# Substitutions in an antibody Fv against a phage head closure protein

The starting design is an antibody Fv modelled against a phage head closure protein from Eubacteriales, mainly along the target's strands.

Target sequence: MRVSRLNHRVTIQRYAEYEDDHGISREGWVDLKTVWCSMNNLYGKEYWEAKQYSAENTIEFVIRYNACKDLSVNGYRLKQGNRLFNITSIDNVQYNNEMLKIKAIEVIA

Starting Fv: VH: EVQLQQPGPVLVKPGPSVKISCKASGFTFTSFSMHWVKQSHGKSLEWIGLVNTRTGKTYYNQQFKGKATLTVDTSSSTAYMDLNSLTSEDSAVYYCTRPDVNSADFDVWGTGTTVTVSS VL: QIVLTQSPALMAASPGEKVTITCSVSSSISSDDFHWYQQKSETSPKPWIYGASYLASGVPVRFSGSGSGTSYSLTISSMEAEDAATYYCQQKYSFPYTFGGGTKLEIK

Predicted starting complex, target first:
Amino acid sequence: MRVSRLNHRVTIQRYAEYEDDHGISREGWVDLKTVWCSMNNLYGKEYWEAKQYSAENTIEFVIRYNACKDLSVNGYRLKQGNRLFNITSIDNVQYNNEMLKIKAIEVIA
Amino acid sequence: EVQLQQPGPVLVKPGPSVKISCKASGFTFTSFSMHWVKQSHGKSLEWIGLVNTRTGKTYYNQQFKGKATLTVDTSSSTAYMDLNSLTSEDSAVYYCTRPDVNSADFDVWGTGTTVTVSS
Amino acid sequence: QIVLTQSPALMAASPGEKVTITCSVSSSISSDDFHWYQQKSETSPKPWIYGASYLASGVPVRFSGSGSGTSYSLTISSMEAEDAATYYCQQKYSFPYTFGGGTKLEIK
């Protein structure tokens, strides 16, 4: 993965307790941090393999390994403007812990 | 396969405490908060509070502050509720439950533990 | 705290009858934070309708939910025997989370 291709921003959210601007406490999606990423649609063979499982609209995000520690599939999601993405997998691209490859499906609603 | 398992009915005397377990399986325990709910005989459900399973931080309904203590053991994927100073008012069915992070409702409920405090 | 008031507390309906259960919320909340649960005798509550109007998995399409702000309802278009249960509304808008008193629905 080349660093020069991290040209988008994405916000990582966690489901957690918080207090809003009016003093109301509740659980909800809380912004943790906004990080640089690359974003790619699936294409070619990978697209058609995913389509067999109705996952062909998966977006692949790549971020630096240390951009968000403890990131996991459950309890986290990605946000970009009004777009929300449910994480389906996280992969450490190389043994040297440089990049994470995150596959996510956009939520329409 | 997603389950919250609680012990069966318990009969206890007034005064001491009881600790109710809630063992999670089929999901990553630390990814979801654990909530507890009291249901008195055929009546409304009352939210007791939550524990953040990742940090152990708690938030209590003021009504149950001092009565209930919520803890977790992440190594065994188990949440606990300790009810102290038992009276007949504590006789109820107690549920653990977790929220779904997408629909926001309580999507998984424990099997329920009936606590009977003999007068 | 936010108080939820369900009406009626008890009702019966014949098979095929349309049923409407209401829930009044003491202050306006987001419908995304309003939910319904079904509970049958001696079982745990089940998710039924979330976000005021979305059916939980496995819920028959004869069920629907509606409402916003302070007024919400659950409707069964045609009553069936298996629908006999107690229904609870809930808000998860703010701590402490609260439930309605329940509506016990019986089959005639």

Binder residues carry H: or L: for the heavy or light chain, and target residues have no prefix. Numbering is sequential along each chain. Every structure here, and every gain, loss or tie, is a computational estimate rather than a measurement.

CDR-L3 lies along the target's I24 to E27, with L:F95 pairing backbones with S25. E27 hydrogen bonds to H:S33, H:H35 and, through its backbone, L:Y97, while R26 forms a salt bridge with L:D33. CDR-H3 sets H:V101 against Y15 and W29, CDR-H2 faces R14 and E17, and CDR-H1 reaches the loop residue N74.

Each variant is compared with the parent sequence, meaning the best design up to that point.

## H:V101->I and L:F95->Y

Together, H:V101->I and L:F95->Y are predicted to be very harmful. In the parent sequence, the valine rests against Y15 and W29, and the phenylalanine against E17, S25, R26 and E27. Both substitutions add bulk, so crowding is plausible, but the variant cannot be placed reliably and neither can be singled out.

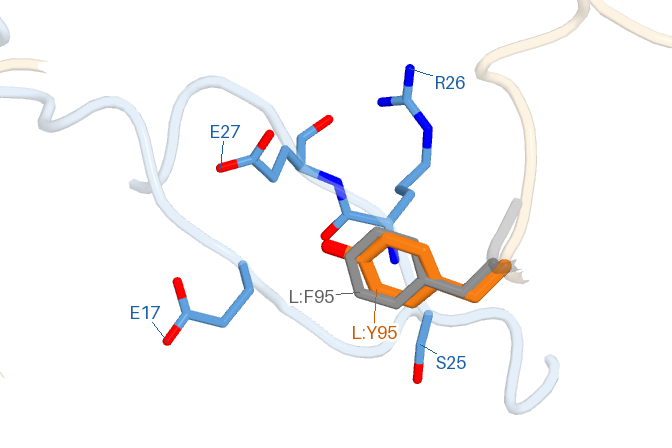
L:F95->Y overlaid on the parent pose near E17, S25, R26 and E27, with the old side chain gray, the new one orange and target residues blue. The close-ups each come from a single predicted structure, whose polar contacts are dashed; the description keeps to bonds found in a majority of the models.

## L:D33->N

L:D33->N is predicted to be harmless, and the parent sequence stays. Removing this CDR-L1 charge costs the salt bridge to R26, and the asparagine finds no lasting partner. L:Y93 now leans against R26, which may compensate.

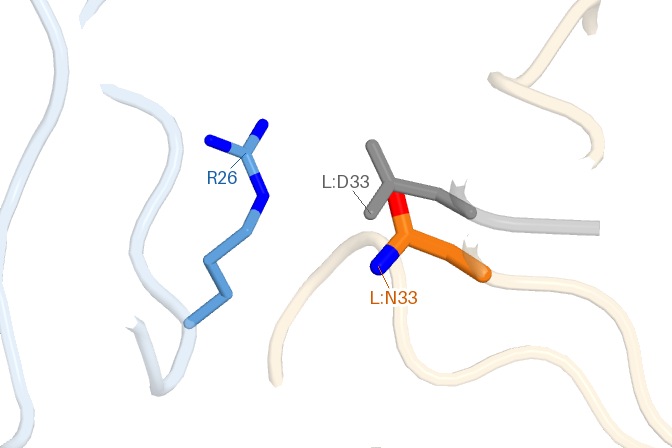
L:D33->N beside the target's R26.

## L:F95->L

With L:F95->L, computed binding goes down sharply. The phenyl ring spreads across E17 and S25 to E27, whereas the leucine variant has no dependable bound model. Leucine is also hydrophobic, so the ring's particular size and flat shape probably matter.

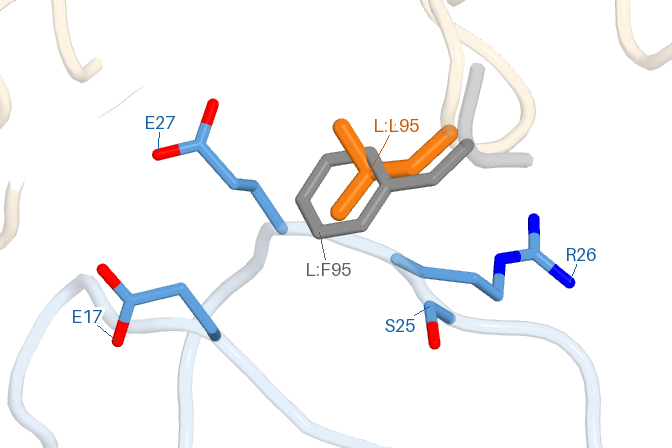
L:F95->L with E17, S25, R26 and E27.

## H:R54->N and L:Y93->K

The pair H:R54->N and L:Y93->K ranks about level and is not kept. Asparagine removes a positive charge close to R14 but hardly engages that residue. Lysine gives up the tyrosine's contact with I24 while retaining the backbone hydrogen bond to R26. Either both effects are small or they cancel.

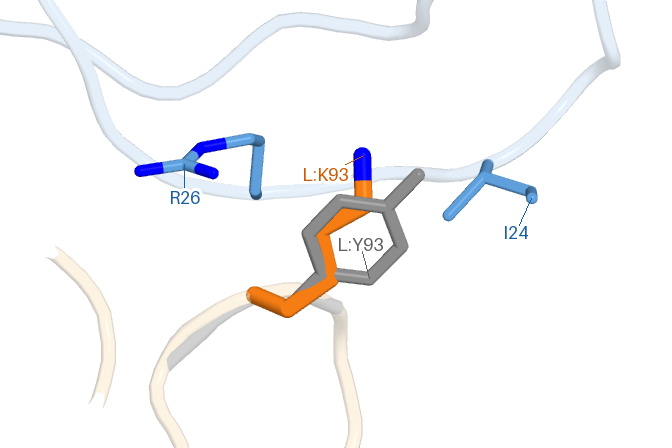
L:Y93->K next to I24 and R26.

## H:S33->M and L:F95->T

Combining H:S33->M with L:F95->T ranks far lower, and leaves the docking uncertain. Methionine lacks the hydroxyl that serine offers E27, and threonine is much smaller than the ring it replaces. The leucine result makes L:95 a suspect, although methionine could contribute too.

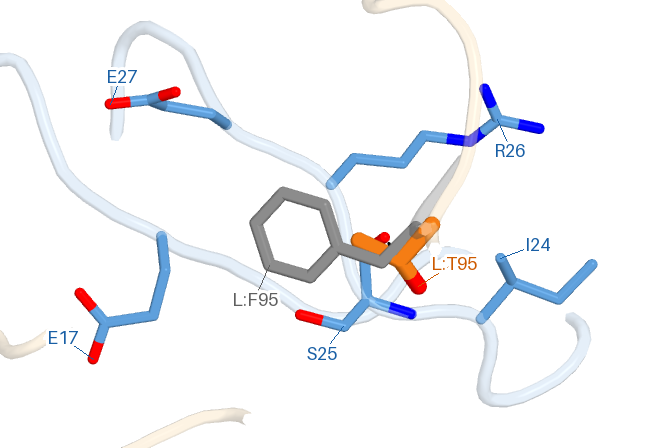
L:F95->T with E17 and the stretch from I24 to E27.

## H:N52->S and L:Y97->L

Computed binding goes down with H:N52->S and L:Y97->L. The shorter serine only grazes E17, losing the asparagine's hydrogen bond, and leucine cannot replace the tyrosine's bond to the E27 backbone. H:L50 also loses contact with E27. A new salt bridge from L:K92 to E27 apparently does not cover these losses.

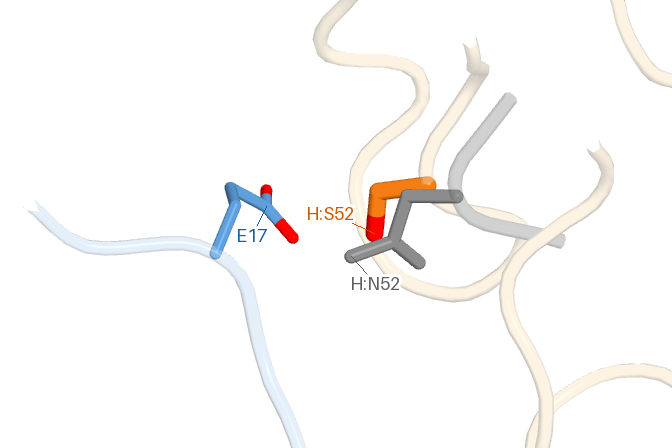
H:N52->S beside E17.

## H:P99->E

H:P99->E is predicted to be severely harmful. This CDR-H3 proline only brushes Y15 and E27, yet replacing it leaves no trustworthy pose. Glutamate may be repelled by E27, or the loop may need proline's rigidity.

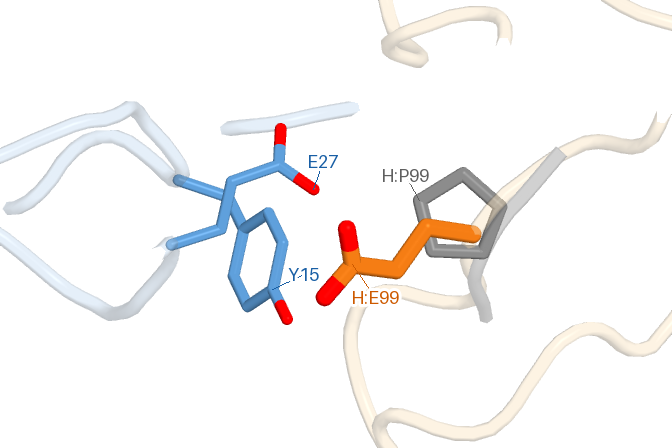
H:P99->E overlaid on the parent pose near Y15 and E27.

## H:T30->E and L:S94->K

H:T30->E with L:S94->K leaves computed binding about unchanged, so neither is adopted. The backbone hydrogen bond from H:30 to R14 disappears, and glutamate forms no stable contact in its place. At L:94, lysine reaches I24, which serine scarcely meets. Both positions seem to tolerate a long, charged side chain.

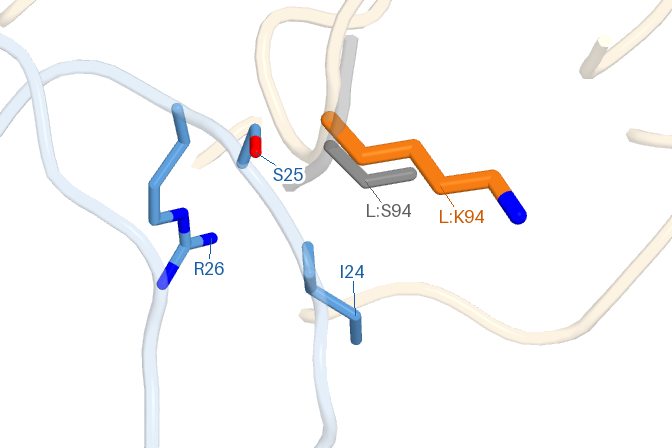
L:S94->K alongside I24, S25 and R26.

## L:S94->Y

On its own, L:S94->Y ranks lower. Tyrosine makes more contact than serine, hydrogen bonding to D20 and lying against D20, I24 and R26. However, its neighbor L:Y93 loses I24, and the CDR-H1 contacts shift. The ring may disturb the loop's fit, though the contacts do not clearly explain the drop.

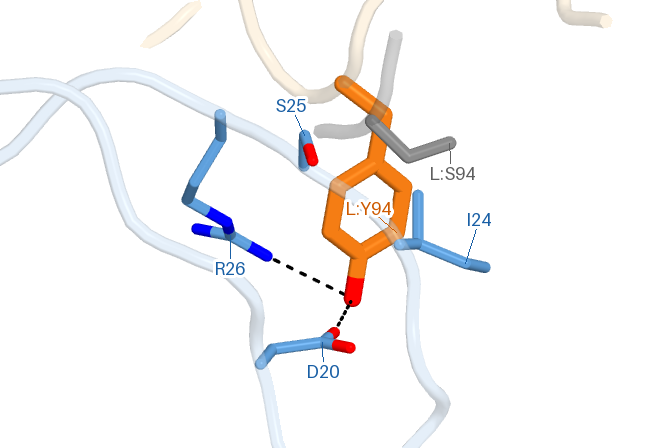
L:S94->Y with D20, I24, S25 and R26.

## H:N102->Q

Lengthening an amide with H:N102->Q is predicted to be harmless, and the parent sequence stands. Both side chains make only glancing contact with N86, suggesting that this CDR-H3 position contributes little directly.

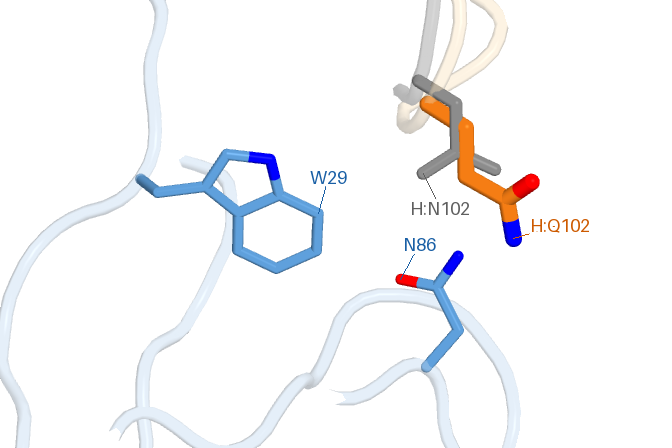
H:N102->Q near W29 and N86.

## H:T30->N and H:S33->P

The variant with H:T30->N and H:S33->P ranks about the same and is set aside. Hydrogen bonds from H:30 to R14 and from H:33 to E27 are lost. Proline instead nestles against Y15 and E27, and L:K92 gains a salt bridge to E27. The serine hydroxyl therefore looks replaceable, at least by a compact residue.

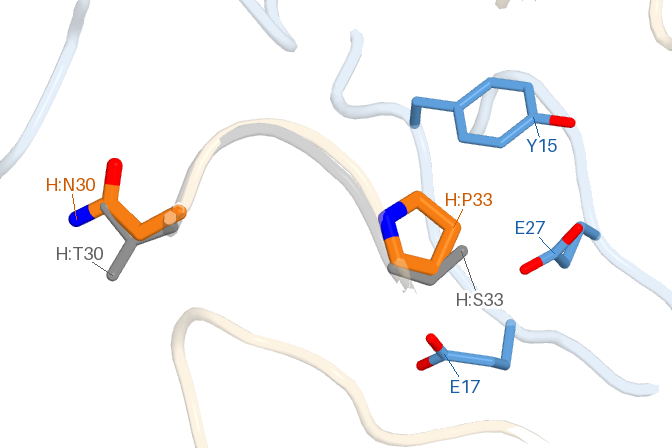
H:S33->P and H:T30->N with Y15, E17 and E27.

## H:L50->N and H:N102->T

Computed binding goes down steeply for H:L50->N plus H:N102->T, with no credible pose to inspect. In the parent sequence, the leucine sits against E27, while H:N102 is marginal to the interface. That makes the leucine's loss the likelier cause, but threonine is not tested separately.

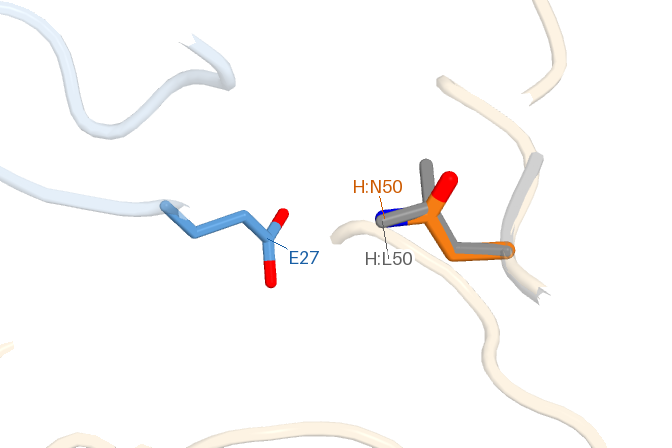
H:L50->N overlaid on the parent pose beside E27.

## H:N52->D and H:R54->Y

H:N52->D with H:R54->Y is predicted to be helpful, and this variant becomes the parent sequence. Aspartate trades the hydrogen bond to E17 for a salt bridge with R14, though it stays near E17's negative charge. Tyrosine replaces an arginine that faced R14 with like charge, lies against R14 and D70, and hydrogen bonds to D70.

CDR-H1 adjusts as well: H:S31 bonds to S72 and H:F32 meets N74, while H:T28 and H:T30 lose their hydrogen bonds. CDR-H2 now appears to complement R14 better, but the credit belongs to the pair.

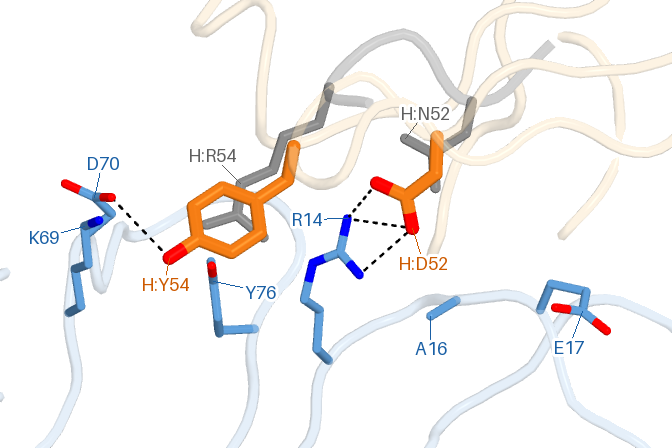
H:R54->Y and H:N52->D among R14, E17, D70 and neighboring target residues.

## H:S31->T and H:F32->Y

Against the new parent sequence, H:S31->T and H:F32->Y are predicted to be harmless, and are not carried forward. Threonine touches Y76 in place of serine's hydrogen bonds to S72 and the N74 backbone. Tyrosine largely withdraws from N74. The tie suggests that these loop contacts are exchangeable.

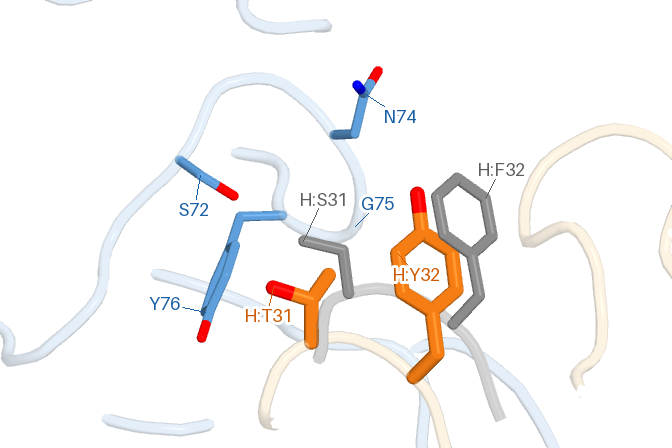
H:S31->T and H:F32->Y facing S72, N74, G75 and Y76.

## H:L50->I and L:Y97->P

H:L50->I together with L:Y97->P ranks much lower, and no convincing complex emerges. Both original residues meet E27. Isoleucine branches closer to the backbone than leucine, while proline removes the hydrogen-bonding hydroxyl and constrains CDR-L3. Either could upset the fit around that glutamate.

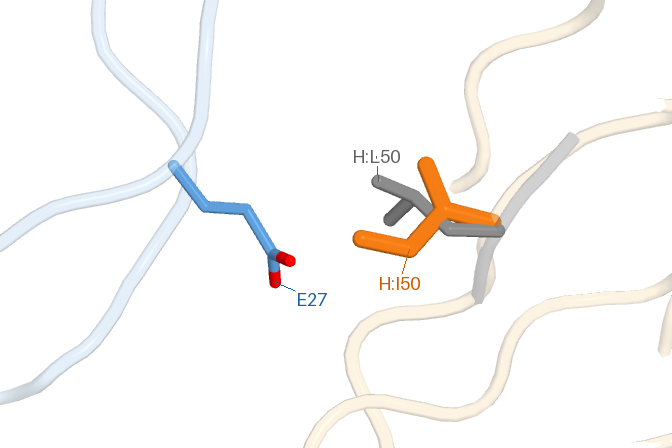
H:L50->I overlaid on the parent pose next to E27.

## H:V101->T

With H:V101->T, computed binding goes up, and the substitution joins the parent sequence. Threonine rests against Y15 and W29 just as valine does, so the contacts do not explain the gain. It keeps valine's shape while swapping a methyl for a hydroxyl, which might suit a partly exposed site.

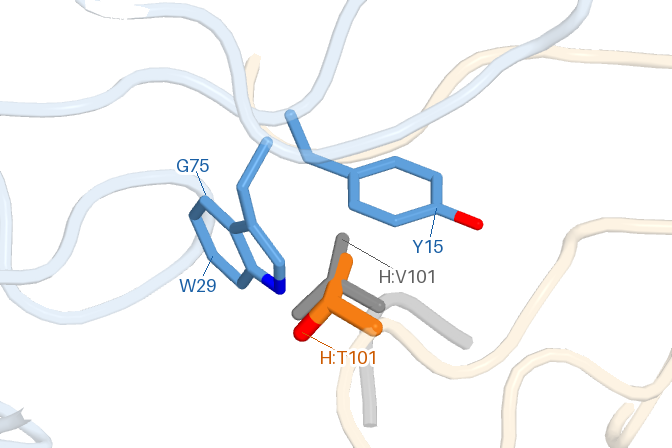
H:V101->T with Y15, W29 and G75.

## L:F95->Q

L:F95->Q is predicted to be harmful and is dropped. Glutamine keeps the backbone pairing with S25 and adds a hydrogen bond to E17, but loses the ring's contacts with R26 and E27. H:S33, H:H35 and H:L50 all lose E27 too. This suggests that phenylalanine helps seat E27 against the heavy chain.

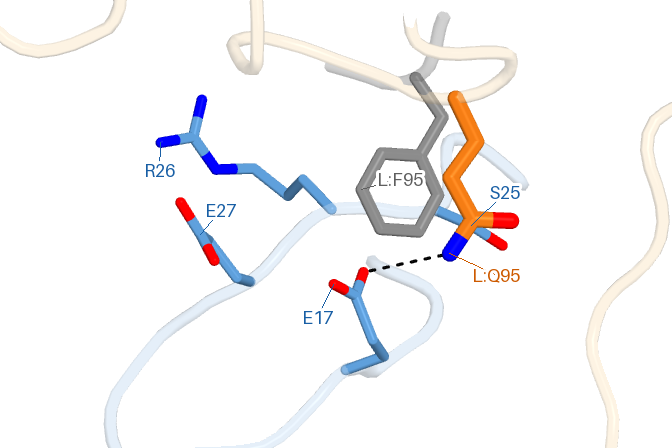
L:F95->Q with E17, S25, R26 and E27.

## H:D52->H and H:T101->I

The combination of H:D52->H and H:T101->I ranks far lower and yields no reliable pose. Histidine removes the negative charge paired with R14, and isoleucine enlarges the residue facing Y15 and W29. Both variants containing H:I101 fare badly, hinting at a size limit, but each carries another substitution.

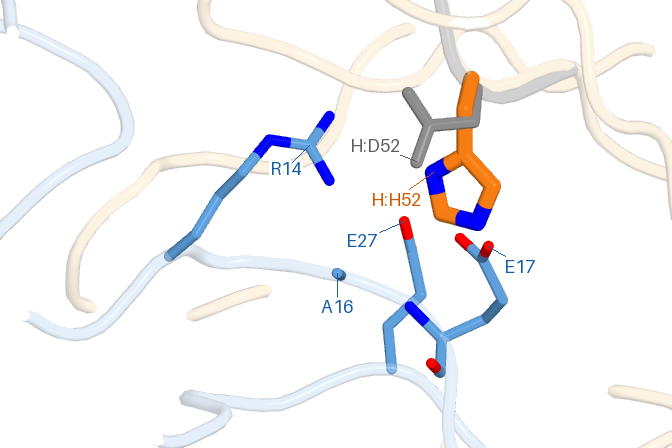
H:D52->H overlaid on the parent pose near R14, A16, E17 and E27.

## The resulting design

The best design carries H:N52->D, H:R54->Y and H:V101->T. It ranks higher than the start, and its predicted interface is moderately confident.

Final Fv: VH: EVQLQQPGPVLVKPGPSVKISCKASGFTFTSFSMHWVKQSHGKSLEWIGLVDTYTGKTYYNQQFKGKATLTVDTSSSTAYMDLNSLTSEDSAVYYCTRPDTNSADFDVWGTGTTVTVSS VL: QIVLTQSPALMAASPGEKVTITCSVSSSISSDDFHWYQQKSETSPKPWIYGASYLASGVPVRFSGSGSGTSYSLTISSMEAEDAATYYCQQKYSFPYTFGGGTKLEIK

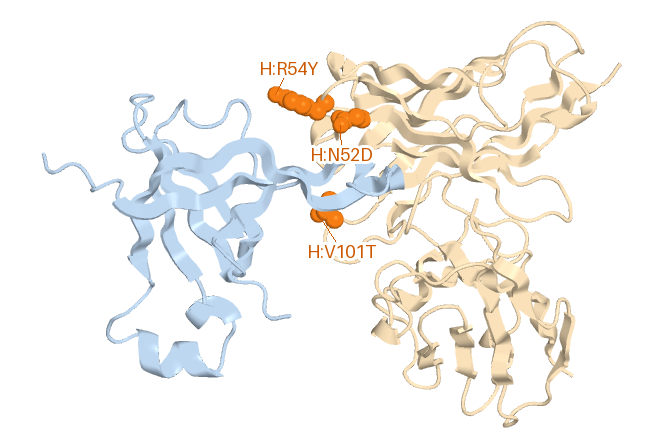
The whole final complex, with the target pale blue, the binder pale orange and the side chains changed from the start as orange spheres.

## What this target wants from a binder

The predictions favor a close fit along S25 to E27. Phenylalanine at L:95 has the clearest support, since both leucine and glutamine rank lower as single substitutions. They also favor keeping H:P99 and, on the weaker evidence of paired substitutions, the leucine at H:50 and the hydrogen-bonding tyrosine at L:97. H:H35 bonds to E27 but is never varied, and H:33 accepts a compact serine or proline.

Near R14 and D70, the preferred combination is an acidic H:D52 with an aromatic, hydrogen-bonding H:Y54. Against Y15 and W29, it is a small, polar threonine at H:101. There appears to be more freedom at H:30 to H:32, L:33 and the L:93 side chain, and H:102 tolerates glutamine.

The predictions argue against glutamate at H:99, tyrosine at L:94 and, more tentatively, isoleucine at H:101. They also discourage gaining a hydrogen bond at the cost of the contacts surrounding E27.